The most distinctive residue of this site is a tyrosine on one of the target's helices, where two loops of our nanobody met. The target was a putative addiction module antidote protein from Duganella lactea.

Target sequence: MPDYHPYDFAAALVDAASIKTFLSEALQPGDMRYFSAALTIVGRSKGITELAVKTALPHEQIAAALTAPDNLRSATTCAILQAIGLQLHPSSAS

Starting nanobody: QVQLVESGGGLVQAGGSLRLSCAASGRTFSYYAMGWFRQAPGKERESVAAISTSGRPLHYADSVKGRFTISRDNSKNTVYLQMNSLKPEDTAVYYCAAGVPGAVITVGNAIYWGQGTQVTVSS

Predicted structure:
Amino acid sequence: MPDYHPYDFAAALVDAASIKTFLSEALQPGDMRYFSAALTIVGRSKGITELAVKTALPHEQIAAALTAPDNLRSATTCAILQAIGLQLHPSSAS
Amino acid sequence: QVQLVESGGGLVQAGGSLRLSCAASGRTFSYYAMGWFRQAPGKERESVAAISTSGRPLHYADSVKGRFTISRDNSKNTVYLQMNSLKPEDTAVYYCAAGVPGAVITVGNAIYWGQGTQVTVSS
């Protein structure tokens, strides 16, 4: 079976559930630059349509926030992560 | 955080071969897609080859297809570039880079870069 990490994985992120799984895996390296880069992939995906419904935010606002260089500092990003049940700071926070 | 260190560069005659290595620090190497890039003096850095987290080649530049092979060994935290049939136009500093899987790594989306290793191909 071919590798499921093609040059554009955004095409596979079609709903909130697939986005949550992808971002949960992106947290595993413990590298915020890695996670920020994963958010940009989500921002290009079709699954943000469902995120727009869940957060009552415009689709374009979500896409812009997730693809921005400072996406980890965005209130829109925080709202999206809360809506899908993700925490950026696991129980080891200081 | 990942630190990348290239090695294996040097001076070689046209038609010769070199194998570049890029050693990655830490235990997270298997999470990263990897690529090789090069930059000749006065030119922009360009993609040479890219490889998935599982070791599937994703991309080769047209100028190197059939001559260069990218590979990786996740148990050794290392990515390789085998360069055969070298030409003077392959002369450049070669860099390895790491990025998030899900897009072919580019100069613009790479997260980490090595310091580079010089390859010089004499005629």
């Amino acid at each position: 079976m071919p590798d499921y990490h093609p040059y554009d994985f955004a095409a596979a992120l079609v709903d909130a559930a697939s986005i949550k799984t992808f971002l949960s895996e992106a947290l595993q390296p413990g590298d915020m630059r890695y996670f920020s880069a994963a958010l940009t992939i989500v921002g290009r995906s079709k699954g943000i349509t469902e995120l727009a419904v869940k957060t009552a935010l415009p689709h374009e606002q979500i896409a812009a926030a997730l693809t921005a260089p400072d996406n980890l500092r965005s209130a829109t990003t925080c709202a999206i992560l809360q809506a899908i049940g993700l925490q950026l700071h696991p129980s080891s926070a200081s | 955080q990942v630190q990348l260190v290239e090695s294996g560069g040097g001076l070689v005659q046209a038609g010769g071969s070199l194998r570049l290595s890029c050693a990655a620090s830490g235990r997270t190497f298997s999470y990263y897609a990897m690529g090789w890039f090069r930059q000749a003096p006065g030119k922009e850095r360009e993609s040479v080859a890219a490889i998935s987290t599982s070791g599937r080649p994703l991309h080769y530049a047209d100028s190197v297809k059939g001559r260069f092979t990218i590979s990786r060994d996740n148990s050794k935290n290392t990515v390789y570039l085998q360069m055969n049939s070298l030409k003077p136009e392959d002369t450049a500093v070669y860099y390895c880079a790491a990025g998030v899987p899900g897009a072919v790594i580019t100069v613009g989306n790479a997260i980490y870069w090595g310091q580079g290793t010089q390859v010089t191909v004499s005629s």

Every structure and binding change here came from a computer model, and none was measured. Numbering runs sequentially along each chain, with no antibody scheme.

That tyrosine was target Y34. At the start, the binder's Y31 and Y32 in CDR1 lay against it, as did V100, P101 and I111 in CDR3. Each mutant was built from, and compared with, the best design so far, which I'll call the reference.

## Mutant 1: Y31L/R56Y

With Y31L/R56Y, predicted affinity fell sharply. Binder Y31 had rested against target Q28, P29 and Y34, with a backbone hydrogen bond to Y34, while R56 in CDR2 had no stable contact. The mutant could not be placed reliably. The lost ring was the natural suspect, but the mutations came together.

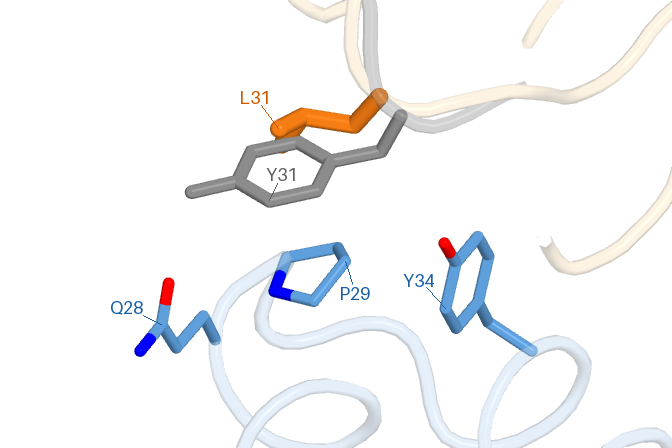
Y31L beside target Q28, P29 and Y34, with the old side chain gray, the new one orange and target residues blue. Throughout, dashed lines are the polar contacts of just the one model drawn; only those that persist from model to model count as bonds in the text.

## Mutant 2: R56Q

Here's the deal with R56Q: it was predicted to bind about as well as the reference. Neither arginine nor glutamine held a contact, so the charge seemed dispensable.

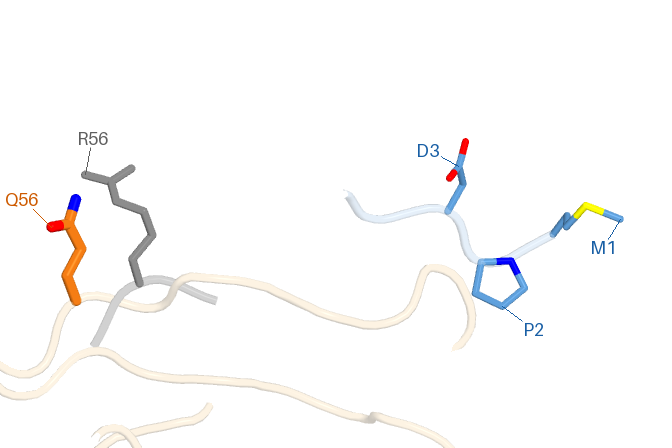
R56Q with target M1, P2 and D3.

## Mutant 3: G102E

With the reference as the baseline, G102E lowered predicted affinity. This CDR3 glycine had made a backbone-to-backbone hydrogen bond with target F9. Glutamate leaned on target F9 and F22 but lost that bond, probably a poor trade, especially with a charge among greasy rings.

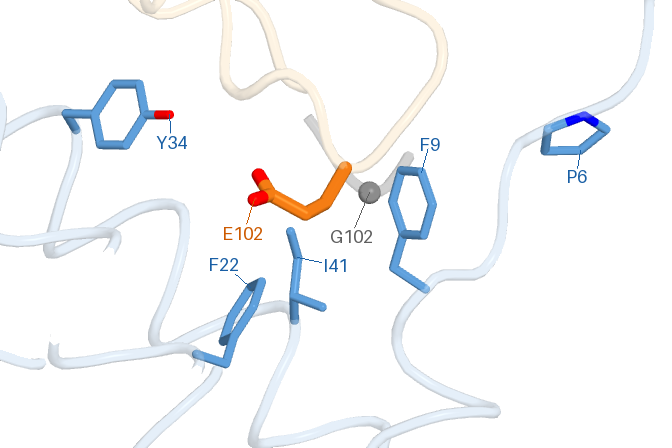
G102E with target F9, F22, Y34 and I41.

## Mutant 4: S54N

S54N showed essentially unchanged binding in the model. This CDR2 position had no lasting contact with either small polar side chain.

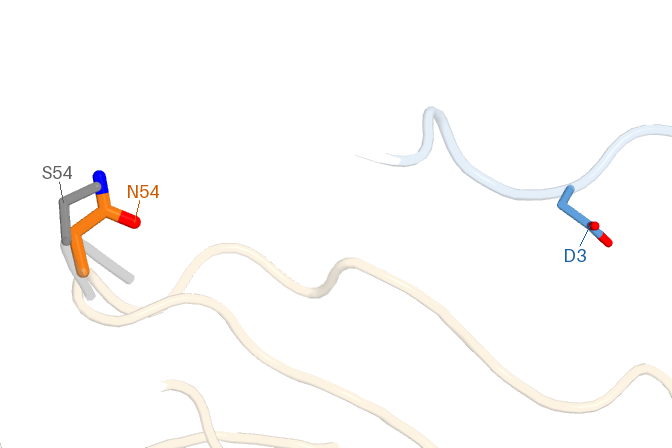
S54N with target D3.

## Mutant 5: R56H/I111L

Against the reference, R56H/I111L roughly tied on predicted affinity. Position 56 stayed out of contact. Leucine kept I111's backbone hydrogen bond to target R33 and its packing on R33 and Y34, but missed A37. Binder V104 also stopped packing on target Y7, and binder Y112 on target D31, at no apparent net cost.

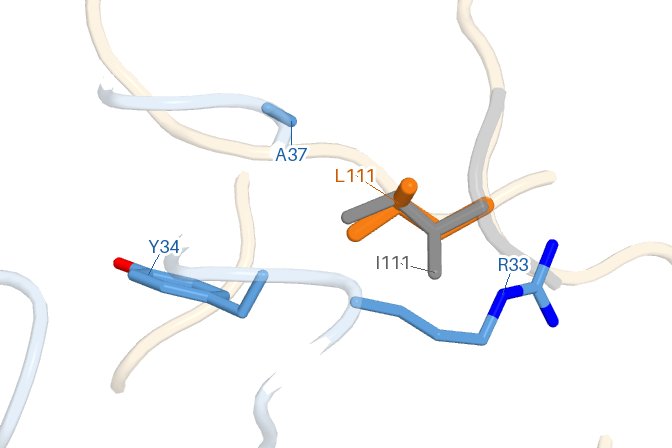
I111L with target R33, Y34 and A37.

## Mutant 6: Y31K

Y31K seemed, in the model, to bind far less strongly, and no trustworthy pose emerged. This time the binder's Y31 had changed alone. A flexible, charged lysine presumably could not replace a flat ring against target P29 and Y34.

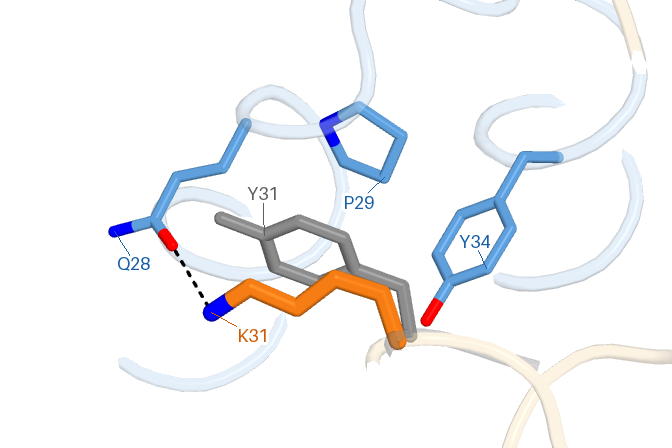
Y31K with target Q28, P29 and Y34.

## Mutant 7: Y32H/V104F

With Y32H/V104F, expected affinity dropped steeply. Binder Y32 had hydrogen-bonded to target D31 and touched Y34, while V104 had paired its backbone with target Y7 and packed against it. Histidine might have fallen short, or phenylalanine crowded the loop, but without a dependable pose or single mutants we couldn't tell.

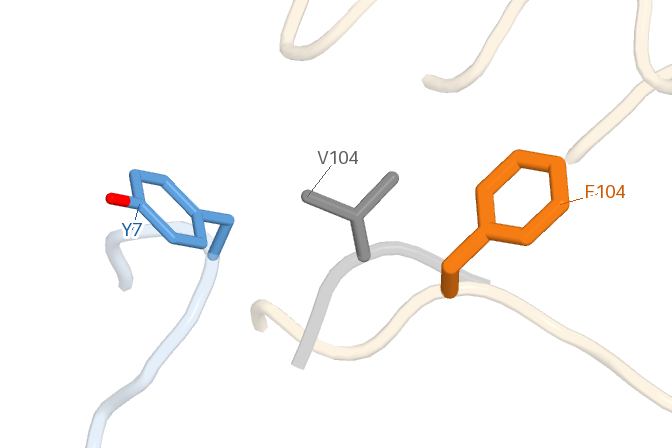
V104F, laid onto the earlier design's pose, with target Y7.

## Mutant 8: I111P

As for I111P, it was predicted to bind much worse, with no convincing placement. Isoleucine had served target R33 with its backbone and the surrounding helix face with its side chain. Proline, compact, rigid and lacking an amide hydrogen, may have upset both roles.

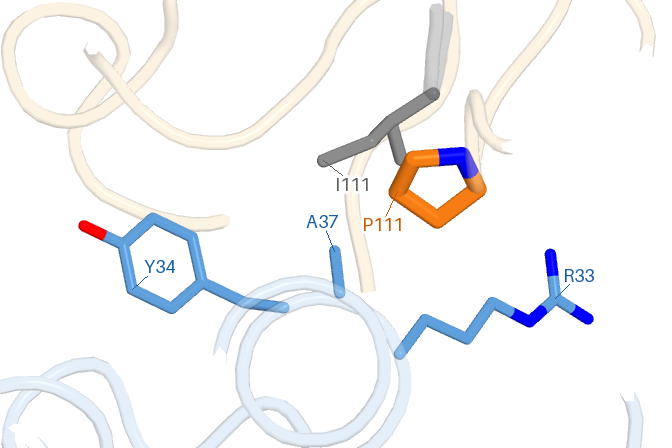
I111P with target R33, Y34 and A37.

## Mutant 9: G102L

Relative to the reference, G102L lowered computed affinity. Leucine reached target F9, L13, F22 and I41, seemingly ideal hydrophobic company. Yet the backbone bond to F9 disappeared, as with glutamate, and binder V100 lost target A38. Extra packing apparently did not repay those losses.

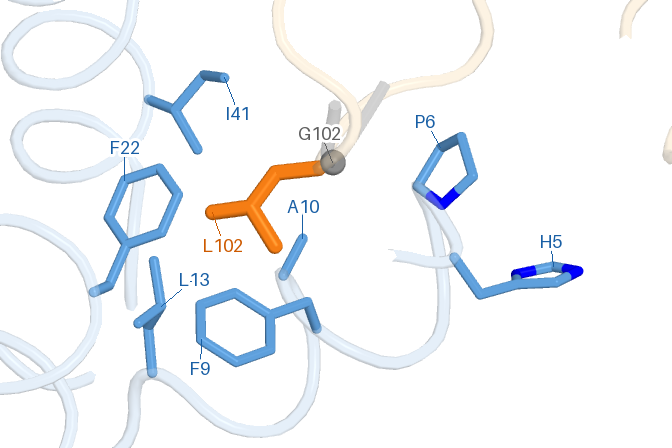
G102L with target F9, L13, F22 and I41.

## Mutant 10: Y31R/S54L

Y31R/S54L showed greatly reduced predicted binding, and its position on the target was uncertain. Binder S54 had held no contact, so suspicion again fell on losing the Y31 ring, though leucine's share was unknown.

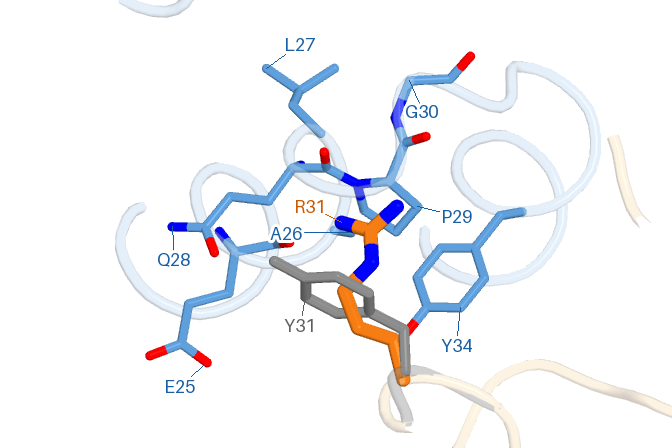
Y31R, laid onto the earlier design's pose, with target Q28, P29 and Y34.

## Mutant 11: I111L

On its own, I111L about tied the reference on modelled affinity. Again it kept the backbone bond to target R33, packed on R33 and Y34, and let go of A37. That last contact looked expendable.

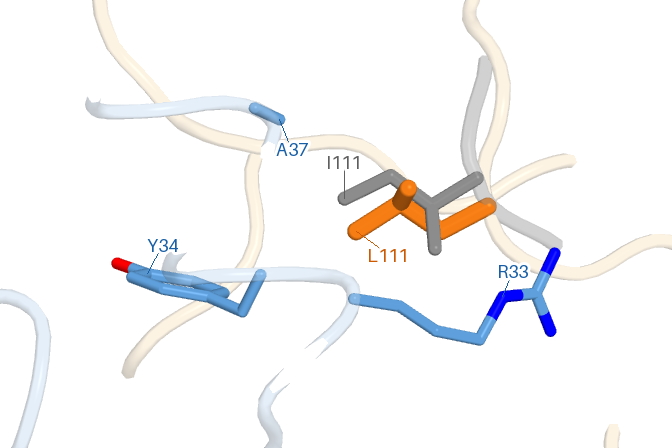
I111L with target R33, Y34 and A37.

## Mutant 12: I111E

I111E appeared to bind far more weakly in the prediction, which found no credible pose. You might expect glutamate to pair with target R33. But isoleucine had also covered target Y34 and A37, and a carboxylate probably suited that surface badly, with the acidic target D31 nearby.

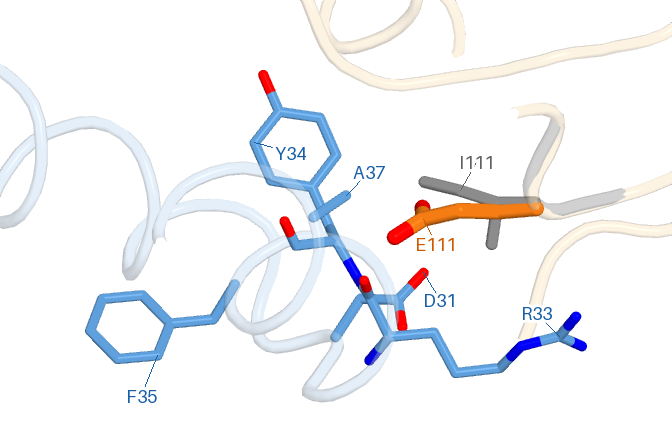
I111E, laid onto the earlier design's pose, with target D31, R33, Y34 and A37.

## Mutant 13: V100I

With V100I, predicted affinity increased, and this mutant became the reference. Both side chains sat against target Y34, A37, A38 and I41, so new partners didn't explain the gain. Isoleucine keeps valine's branched shape and adds a carbon, which may have filled this hydrophobic patch more snugly.

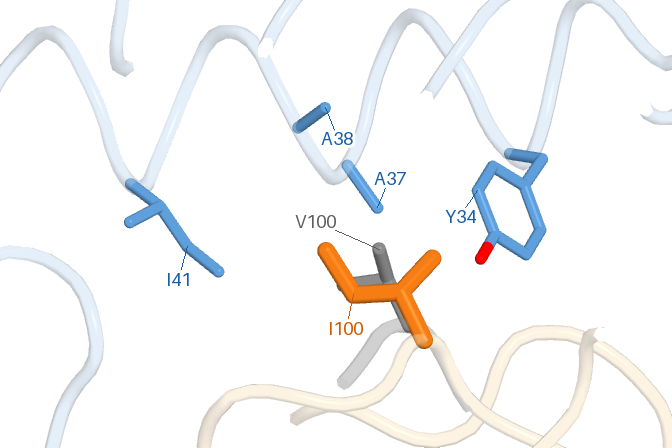
V100I with target Y34, A37, A38 and I41.

## Mutant 14: Y31S/A103L

Here's the story with Y31S/A103L: it was predicted to bind much worse, and gave no reliable pose. Binder A103 had only grazed target Y7, and leucine's effect there wasn't isolated. Serine offered a hydroxyl without a ring, and the result matched every other replacement of binder Y31.

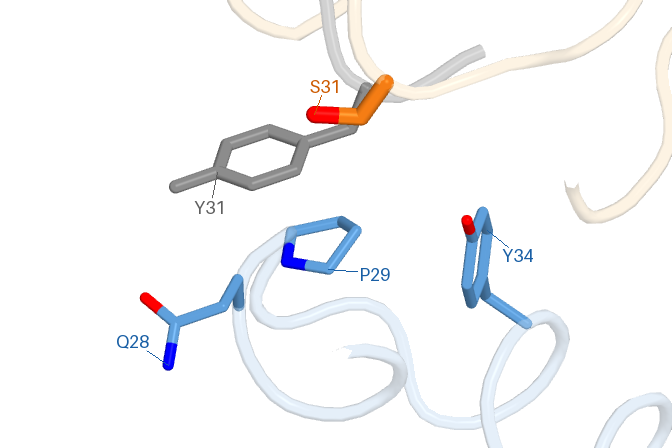
Y31S with target Q28, P29 and Y34.

## Mutant 15: I111F

From the new baseline, I111F cut predicted affinity heavily and left the pose unresolved. In this reference, isoleucine lay against target R33 and Y34 and still bonded to R33 through its backbone. Hydrophobicity alone was apparently insufficient, and a medium-sized aliphatic side chain seemed to fit best.

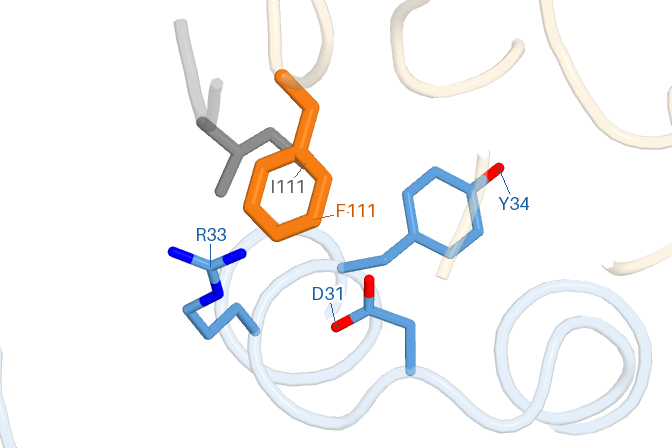
I111F with target D31, R33 and Y34.

## Mutant 16: V104L/I111L

V104L/I111L showed improved predicted binding, and both mutations joined V100I in the reference. By then binder V104 had no stable contact, and leucine only brushed target Y7. L111 kept isoleucine's contacts with target R33 and Y34. These small differences hardly explained the gain. I111L had been neutral before V100I, which hinted at V104L, but that mutation was never tried alone.

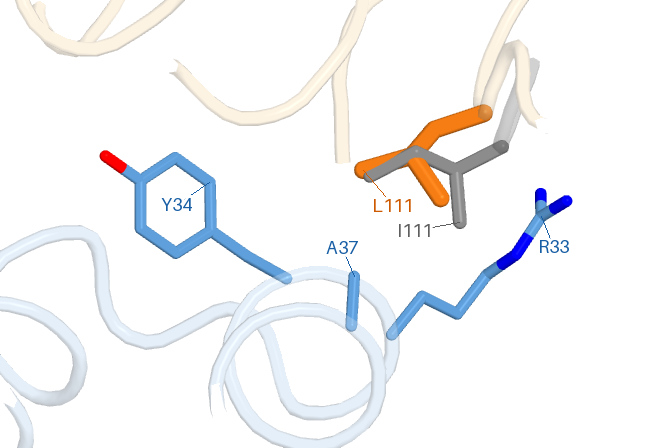
I111L with target R33, Y34 and A37.

## Mutant 17: G102Y

Against the reference, G102Y won on predicted affinity and was kept. Tyrosine retained glycine's backbone bond to target F9 while packing on F9, F22, Y34 and I41. The pose shifted, with binder I100 losing target A38 and binder P101 losing target F9.

Why did it differ from glutamate and leucine? Plausibly because it filled an aromatic pocket without giving up the backbone bond. Those mutants had been built on the starting design, though, so the intervening mutations may also have helped.

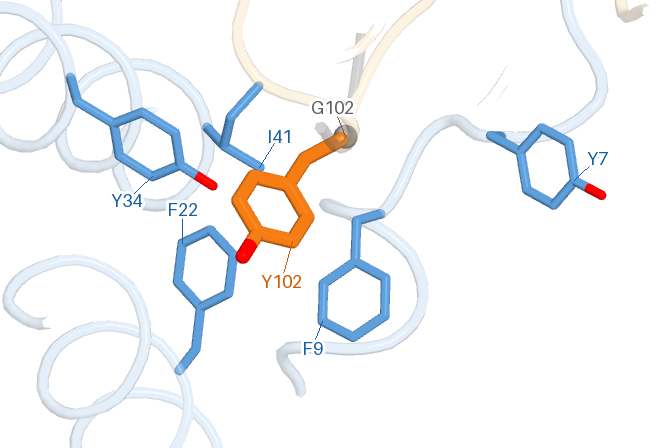
G102Y with target Y7, F9, F22, Y34 and I41.

## What the target asks of a binder

The best design was V100I/G102Y/V104L/I111L, predicted to bind far better than the start, with a confidently modelled interface.

Final nanobody: QVQLVESGGGLVQAGGSLRLSCAASGRTFSYYAMGWFRQAPGKERESVAAISTSGRPLHYADSVKGRFTISRDNSKNTVYLQMNSLKPEDTAVYYCAAGIPYALITVGNALYWGQGTQVTVSS

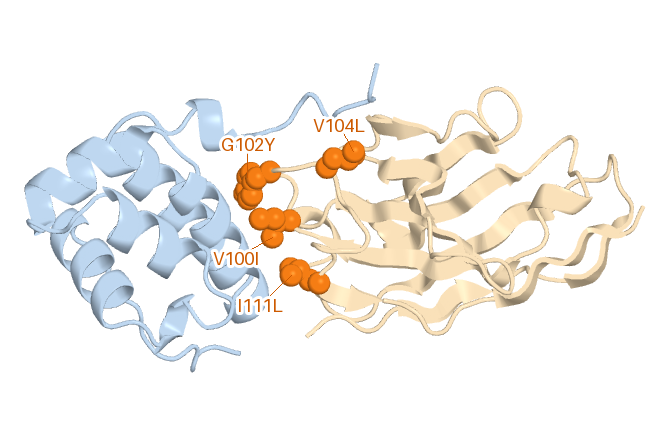
The whole final complex, with the target pale blue, the binder pale orange and side chains that differ from the start as orange spheres.

The predictions favored surrounding target Y34 with rings and aliphatic side chains. In CDR1, that meant keeping Y31 against target Q28, P29 and Y34, and probably Y32, which hydrogen-bonded to target D31, as did Y112 in CDR3.

Elsewhere in CDR3, they favored isoleucine at 100 against target Y34, A37 and I41, tyrosine at 102 beside target F9 and F22, and leucine or isoleucine at 111. Leucine at 104 came along without a clear role. Backbone hydrogen bonds anchored this loop, from binder 102 to target F9, 103 to Y7 and 111 to R33. Binder positions 54 and 56 tolerated the polar swaps tried.

The predictions argued against replacing binder Y31, putting proline, glutamate or phenylalanine at 111, and gaining side-chain contacts at 102 at the cost of its backbone bond.